The target is a DUF2087 domain-containing protein, or possibly one domain of it, with the sequence: MSRPTLTDALAHRDVVVRAFIGADGRLSSIPTKLTKRLVILDHIAQSFEPGVRYTEAEVNEVMHRFHTDHAALRRYLVENEFLERADGVYWRAGGTTET

The starting design is a 94-residue minibinder: SLLQAAKARGTVSLEEAALIRKEITQNMITKTAEATGLFSEDVSAELNNEDAGGPEKGKQLDEDTQDFIEMLQNATRSLVMLTAQLAELVRKSQ

Folding the sequences together gives this model.
């Protein structure tokens, strides 16, 4: 089976977000299955404005809002190409855009 | 929602509190039904995938189960949190 894309994963976006993001905006754990994980990562990526550069500390502050294991979230965002980094600077590289 | 409106006012009547309890209960029911539906869909797809077998199919089913458990745990946390918010409003309105 081929690797799911974000487009495929978005079929159940609202259900997945409601299920993993609590009313306080926090994530109790990162989804295990890739399709659900991509939805959650895209949700978190909406906190980063395209065209803006962030320090690692700024990224960690955003991640801490969602989950205590901010390093794991940051790593997932880079690995799945929602963020890119170079020389300690991060920027939005993927995910859905607000309209 | 009735709860968010009551929170904004800072007060709640006993009649409104009863309606909000119903709203909180419905939220739990909806979240549980959504988690169950998504889990059933995922499991059905894995079981019907003739190209996947053995350890890979077992891994996919384990991942489906882990996510289902987490979805239910989050629904339970939501119920507890919303109920606590209502209880605080009732206390403040005494």
């Amino acid at each position: 089976m081929s690797r799911p894309t974000l487009t495929d994963a978005l079929a159940h976006r609202d259900v997945v977000v409601r299920a993993f993001i609590g009313a306080d905006g926090r994530l109790s754990s990162i989804p295990t299955k890739l399709t659900k994980r991509l939805v959650i990562l895209d949700h978190i990526a909406q906190s980063f404005e395209p065209g803006v550069r962030y320090t690692e500390a700024e990224v960690n502050e955003v991640m801490h809002r969602f989950h205590t294991d901010h390093a794991a979230l940051r790593r997932y965002l880079v690995e799945n190409e929602f963020l890119e980094r170079a020389d300690g600077v991060y920027w939005r590289a993927g995910g859905t855009t607000e309209t | 929602s009735l709860l968010q409106a009551a929170k904004a006012r800072g007060t709640v009547s006993l009649e409104e509190a009863a309606l909000i309890r119903k709203e909180i209960t419905q939220n739990m029911i909806t979240k549980t039904a959504e988690a169950t539906g998504l889990f059933s869909e995922d499991v059905s797809a894995e079981l019907n995938n003739e190209d996947a077998g053995g350890p890979e199919k077992g891994k996919q089913l384990d991942e489906d189960t882990q996510d289902f458990i987490e979805m239910l745990q989050n629904a339970t946390r939501s119920l507890v949190m919303l109920t606590a918010q209502l209880a605080e409003l009732v206390r403040k309105s005494q």

All structures and effects are computed rather than measured, with each outcome drawn from a comparison of predicted interfaces.

The binder rests on the target through its second and third helices. On helix 2, Glu34, Asp42 and Glu46 pair with target Arg18, Lys36 and Lys33, respectively. Helix 3 runs along the target's loops, placing Asp67 against the backbone of target Thr32 and Lys33, and Met71 against Ala19 and Phe20 of a target helix.

## Trial 1: Glu46Asp

With Glu46Asp, predicted affinity is severely compromised. Glu46 forms a salt bridge with target Lys33, and aspartate holds the same charge closer to the helix. The variant cannot be placed reliably, so the cause is unclear.

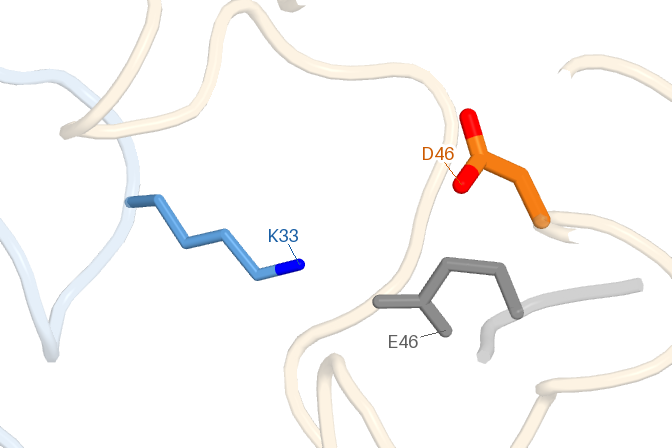
Glu46Asp overlaid on the earlier pose near target Lys33, with the old side chain gray, the new one orange and the target's residues blue. Dashes in these pictures mark polar contacts in a single prediction; only those that persist from model to model count as bonds in the text.

## Trial 2: Asp67Tyr

In the model, Asp67Tyr appears to weaken binding greatly. Asp67 hydrogen-bonds to the backbone of target Thr32 and Lys33 and pairs with target Lys36. Tyrosine yields no dependable pose, probably because a bulky ring cannot replace a compact carboxylate against this loop.

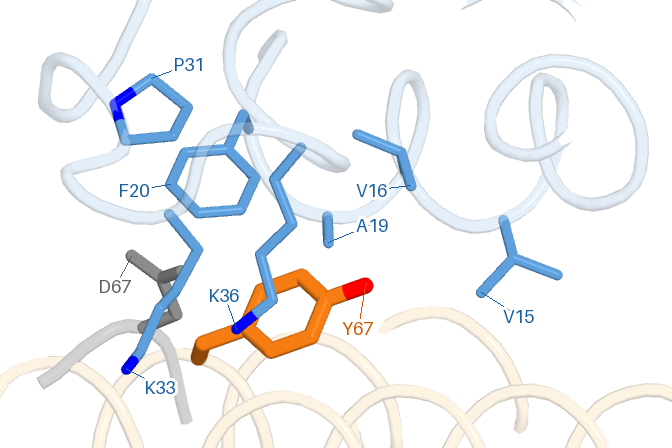
Asp67Tyr with nearby target residues, including Phe20, Pro31, Lys33 and Lys36.

## Trial 3: Met71Phe

For this binder, Met71Phe is predicted to hinder binding severely. Flexible methionine lies against target Ala19 and Phe20, whereas phenylalanine leaves the binder's placement uncertain. Both are hydrophobic, so the rigid ring may simply be the wrong shape.

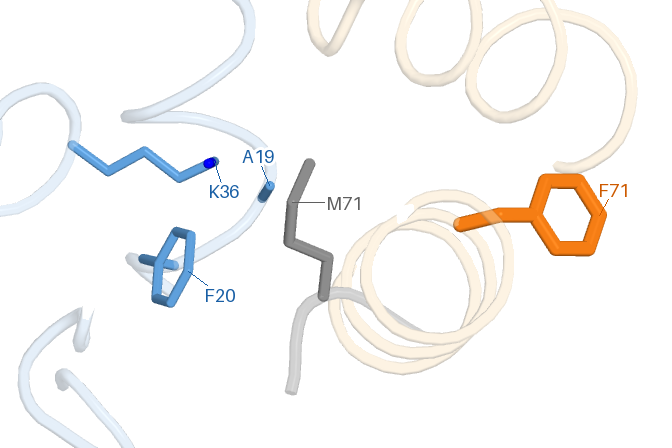
Met71Phe overlaid on the earlier pose, with target Ala19, Phe20 and Lys36.

## Trial 4: Asp64Ser

The Asp64Ser variant is expected to associate more readily than the start and becomes the running best. On helix 3, a salt bridge to target Lys33 gives way to a hydrogen bond, while binder Asp42 and Glu63 gain contacts with that lysine. Removing one of several nearby acids may let the others engage it better.

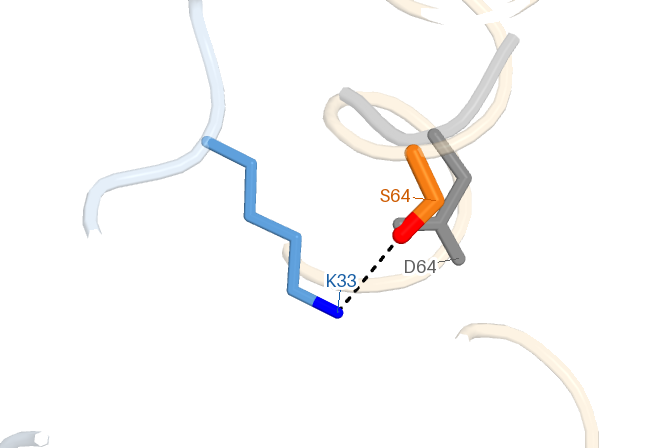
Asp64Ser beside target Lys33.

## Trial 5: Ser78Asp

Ser78Asp improves predicted affinity and is carried forward with Asp64Ser. Ser78, on helix 3, has no lasting contact, but aspartate meets target Gly22 and Ala23 and hydrogen-bonds to the latter's backbone. This added hold on the loop seems to outweigh the salt bridges lost by binder Asp42 and Asp67.

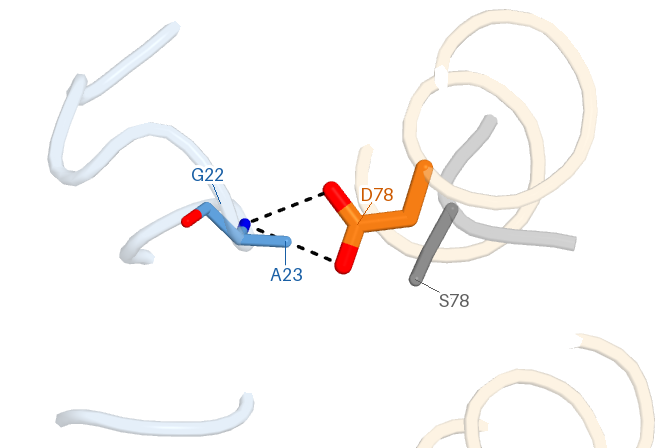
Ser78Asp beside target Gly22 and Ala23.

## Trial 6: Glu46Asp

Modelled on the new running best, Glu46Asp again appears to compromise binding badly. The salt bridge to target Lys33 disappears, and the shorter acid finds no stable partner, although that loss need not explain so large a decline.

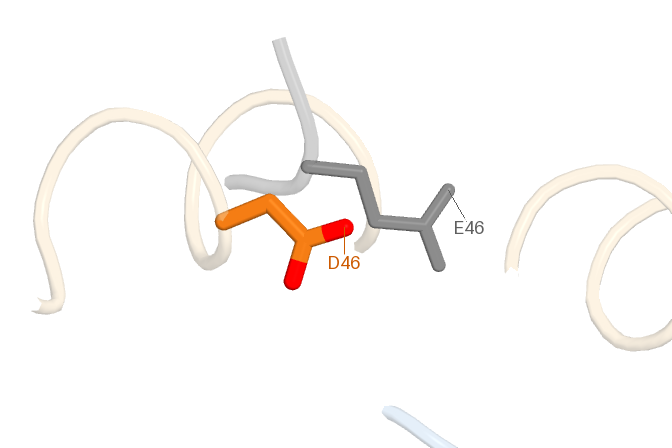
Glu46Asp, with the previous binder overlaid on the new pose.

## Trial 7: Glu34Phe

Glu34Phe is predicted to be binding-neutral and is not retained. Glu34 touches target Val15 and pairs with target Arg18, while phenylalanine lies against both. This site on helix 2 evidently accommodates a ring without rewarding it.

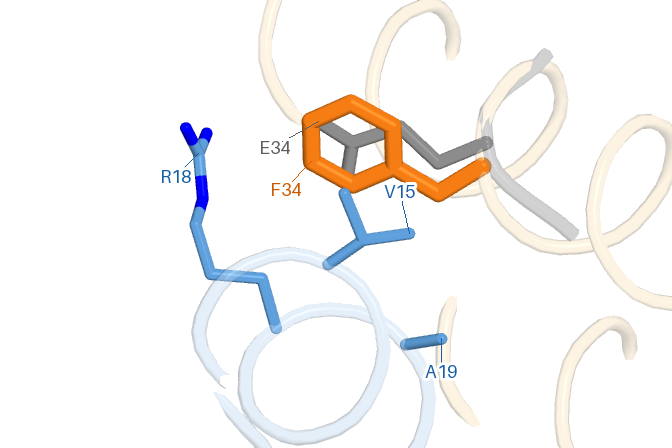
Glu34Phe with target Val15, Arg18 and Ala19.

## Trial 8: Glu34Gln

The Glu34Gln variant is expected to associate about as readily as the running best, which stands. Glutamine keeps the contact with target Val15 but loses the salt bridge to target Arg18, suggesting that the charge contributes little.

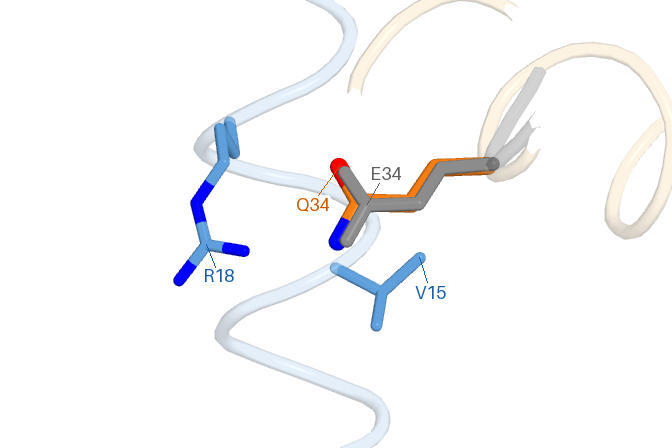
Glu34Gln with target Val15 and Arg18.

## Trial 9: Asp67Gln

For Asp67Gln, computed affinity is sharply reduced. Aspartate nestles against target Phe20 and Pro31 while bonding to the loop backbone, and glutamine gives no reliable complex. Together with the tyrosine result, this suggests a need for a short, charged hydrogen-bond acceptor.

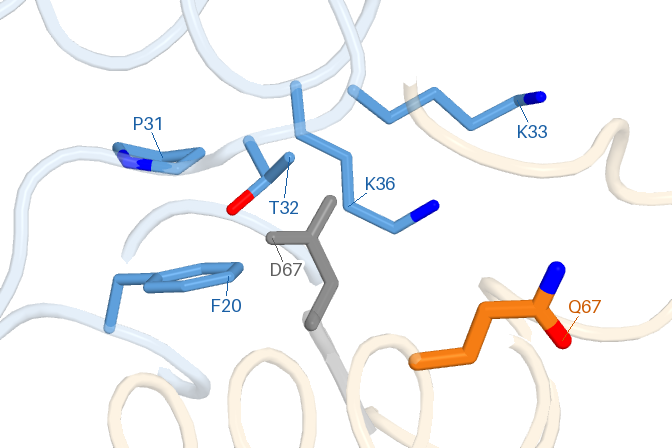
Asp67Gln overlaid on the earlier pose, with target Phe20, Pro31, Thr32, Lys33 and Lys36.

## Trial 10: Asp78Ile

In the prediction, Asp78Ile appears to impair binding heavily. Asp78 bonds to the backbone of target Ala23, and with isoleucine no convincing pose emerges. The inability of a branched, nonpolar side chain to make that bond is a likely contributor.

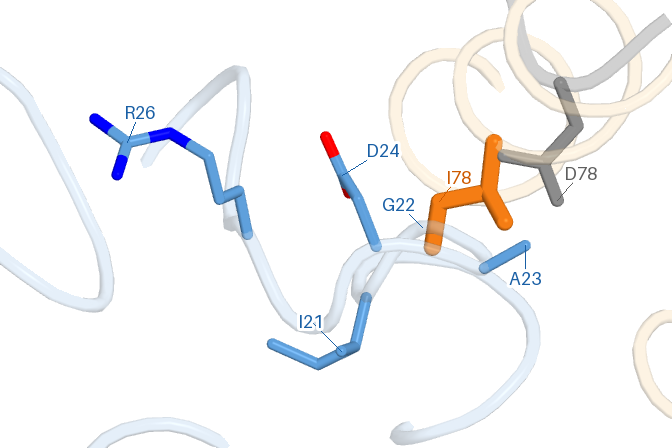
Asp78Ile overlaid on the earlier pose, with target Ile21 to Asp24 and Arg26.

## Trial 11: Lys31Leu

For this binder, Lys31Leu is modelled as neutral and is not kept. From helix 2, lysine hydrogen-bonds to the backbone of target Arg18 and Ile21, whereas leucine leans on target Arg18 and Ala19. Nonpolar contact, along with new bonds from binder Glu70 and Asn74 to target Ser28, may offset the loss.

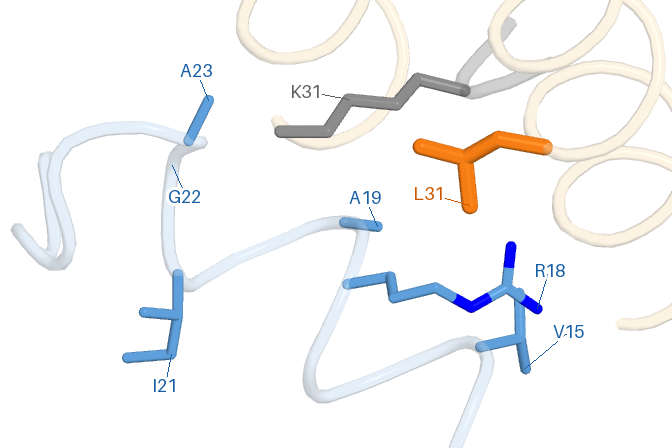
Lys31Leu with nearby target residues, including Arg18, Ala19 and Ile21.

## Trial 12: Glu70Ser

The Glu70Ser variant is predicted to associate more readily than the running best and replaces it. Glutamate on helix 3 presses against target Ser29, while serine only grazes that residue and target Phe20. Binder Glu63 and Asn74 gain hydrogen bonds to target Thr32 and Arg18, respectively, although some packing is lost. A smaller side chain may let the helix settle more favorably.

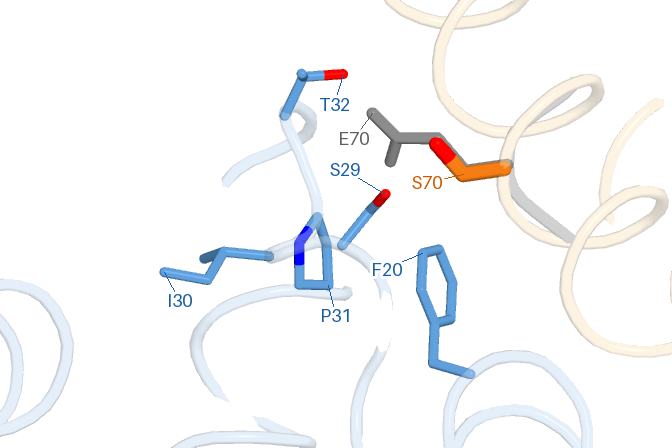
Glu70Ser with target Phe20 and Ser29 to Thr32.

## Trial 13: Ser70Ala

Ser70Ala leaves predicted affinity essentially unaltered, so serine stays. Both residues just brush target Phe20 and Ser29, which suggests that small size or the absence of charge matters more than the hydroxyl.

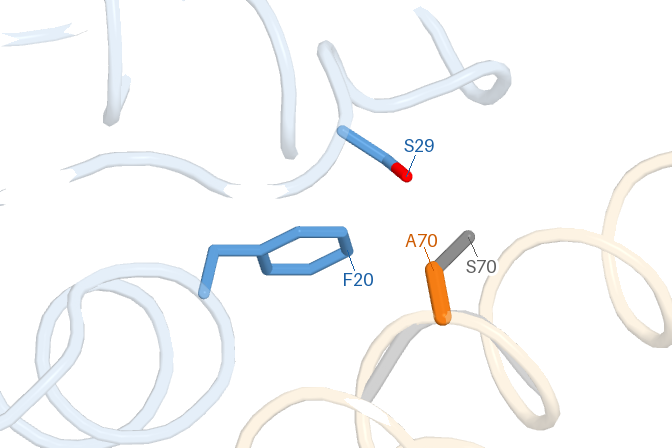
Ser70Ala with target Phe20 and Ser29.

## Trial 14: Glu46Ser

As computed, Glu46Ser appears to be neutral and is not adopted. The salt bridge to target Lys33 dwindles to a glancing contact, while binder Glu63 comes to rest against that lysine. The bridge therefore seems dispensable in this background.

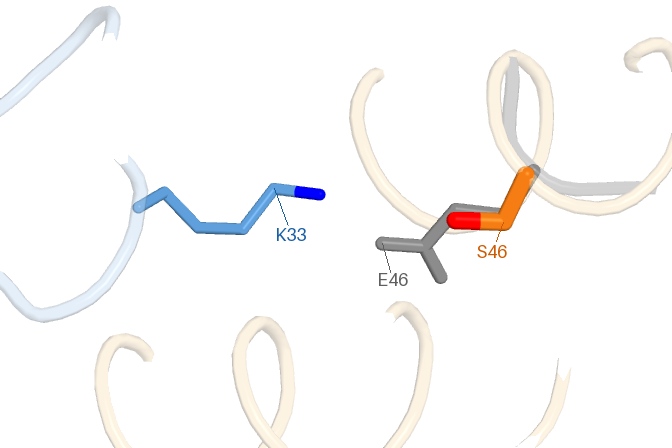
Glu46Ser near target Lys33.

## Trial 15: Gln66Glu

Gln66Glu is expected neither to help nor to hinder binding, and glutamine remains. On helix 3, a faint contact with target Thr32 becomes firmer, and binder Gln60 gains a hydrogen bond to target Lys33. Binder Arg77 loses its bond to target Ser28, possibly cancelling those gains.

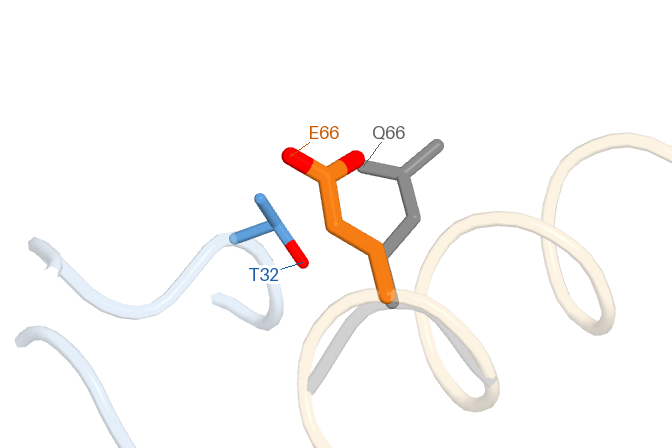
Gln66Glu beside target Thr32.

## Trial 16: Glu46Gly

The Glu46Gly variant is predicted to associate about as readily as the running best, which is unchanged. Glycine gives up the bridge to target Lys33 and makes no lasting contact, while binder Gln60 bonds to the lysine instead. Since serine and glycine are both tolerated, the contacts do not explain why aspartate fares so poorly in the earlier backgrounds.

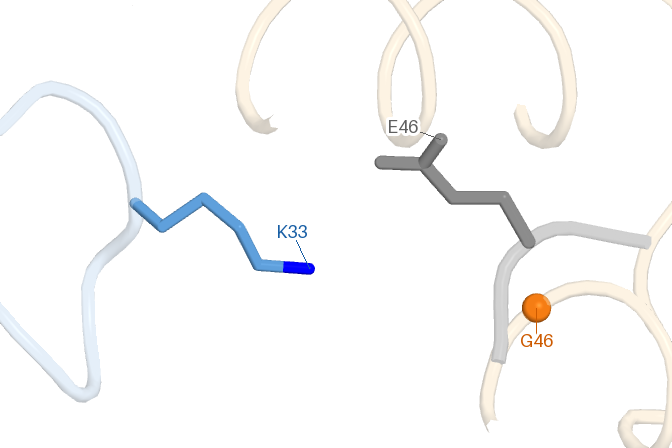
Glu46Gly near target Lys33.

## Trial 17: Met28Phe

With Met28Phe, computed affinity is about the same, and the mutation is not kept. Neither side chain engages the target steadily from this position on helix 2, which probably accounts for the tolerance.

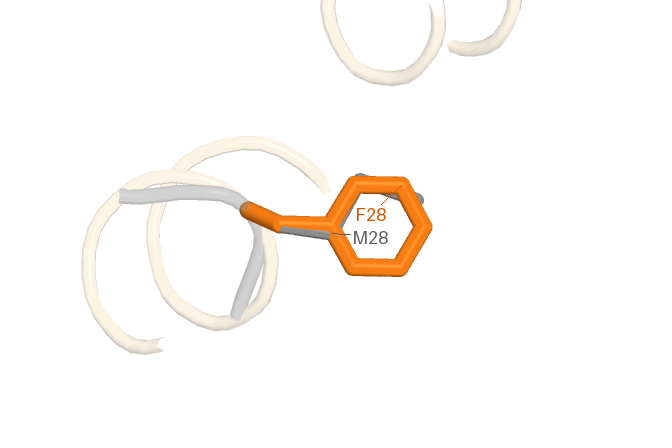
Close-up of Met28Phe on the binder.

## Trial 18: Asp78Thr

In the model, Asp78Thr appears to compromise binding severely. Threonine loses aspartate's contacts with target Gly22 and Ala23, and the pose shifts. Binder Lys31, Leu38 and Glu63 also lose contacts, suggesting that Asp78 helps position the whole interface.

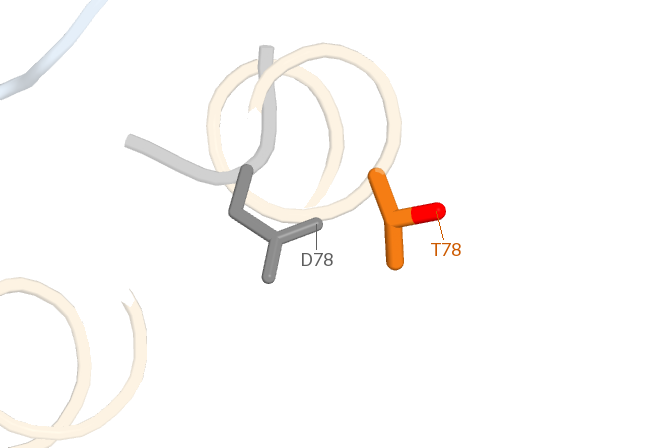
Asp78Thr, with the previous binder overlaid on the new pose.

## The final design

The overall best carries Asp64Ser, Glu70Ser and Ser78Asp. Its interface is modelled with confidence, and it is predicted to bind far better than the start.

Its sequence is: SLLQAAKARGTVSLEEAALIRKEITQNMITKTAEATGLFSEDVSAELNNEDAGGPEKGKQLDESTQDFISMLQNATRDLVMLTAQLAELVRKSQ

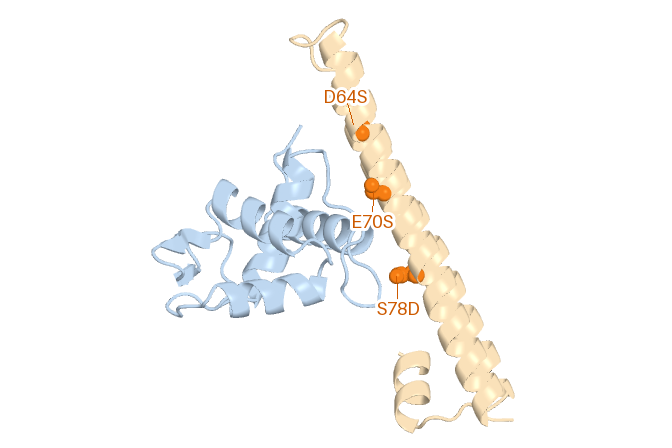
The final complex, with the target pale blue, the binder pale orange and the side chains that differ from the start as orange spheres.

## What the target wants from a binder

The predictions favor aspartates at binder positions 67 and 78, where short carboxylates bond to the target's loop backbone at Thr32 and Lys33, and at Ala23, respectively. Between them, they favor flexible Met71 against target Ala19 and Phe20, and a small, uncharged residue at binder position 70. Serine is preferred to aspartate at binder position 64.

Binder positions 28, 31, 34 and 66 tolerate the substitutions tried, and the salt bridges from Glu34 and Glu46 each appear dispensable. The models argue against tyrosine or glutamine at binder position 67, phenylalanine at 71, beta-branched isoleucine or threonine at 78, and aspartate at 46.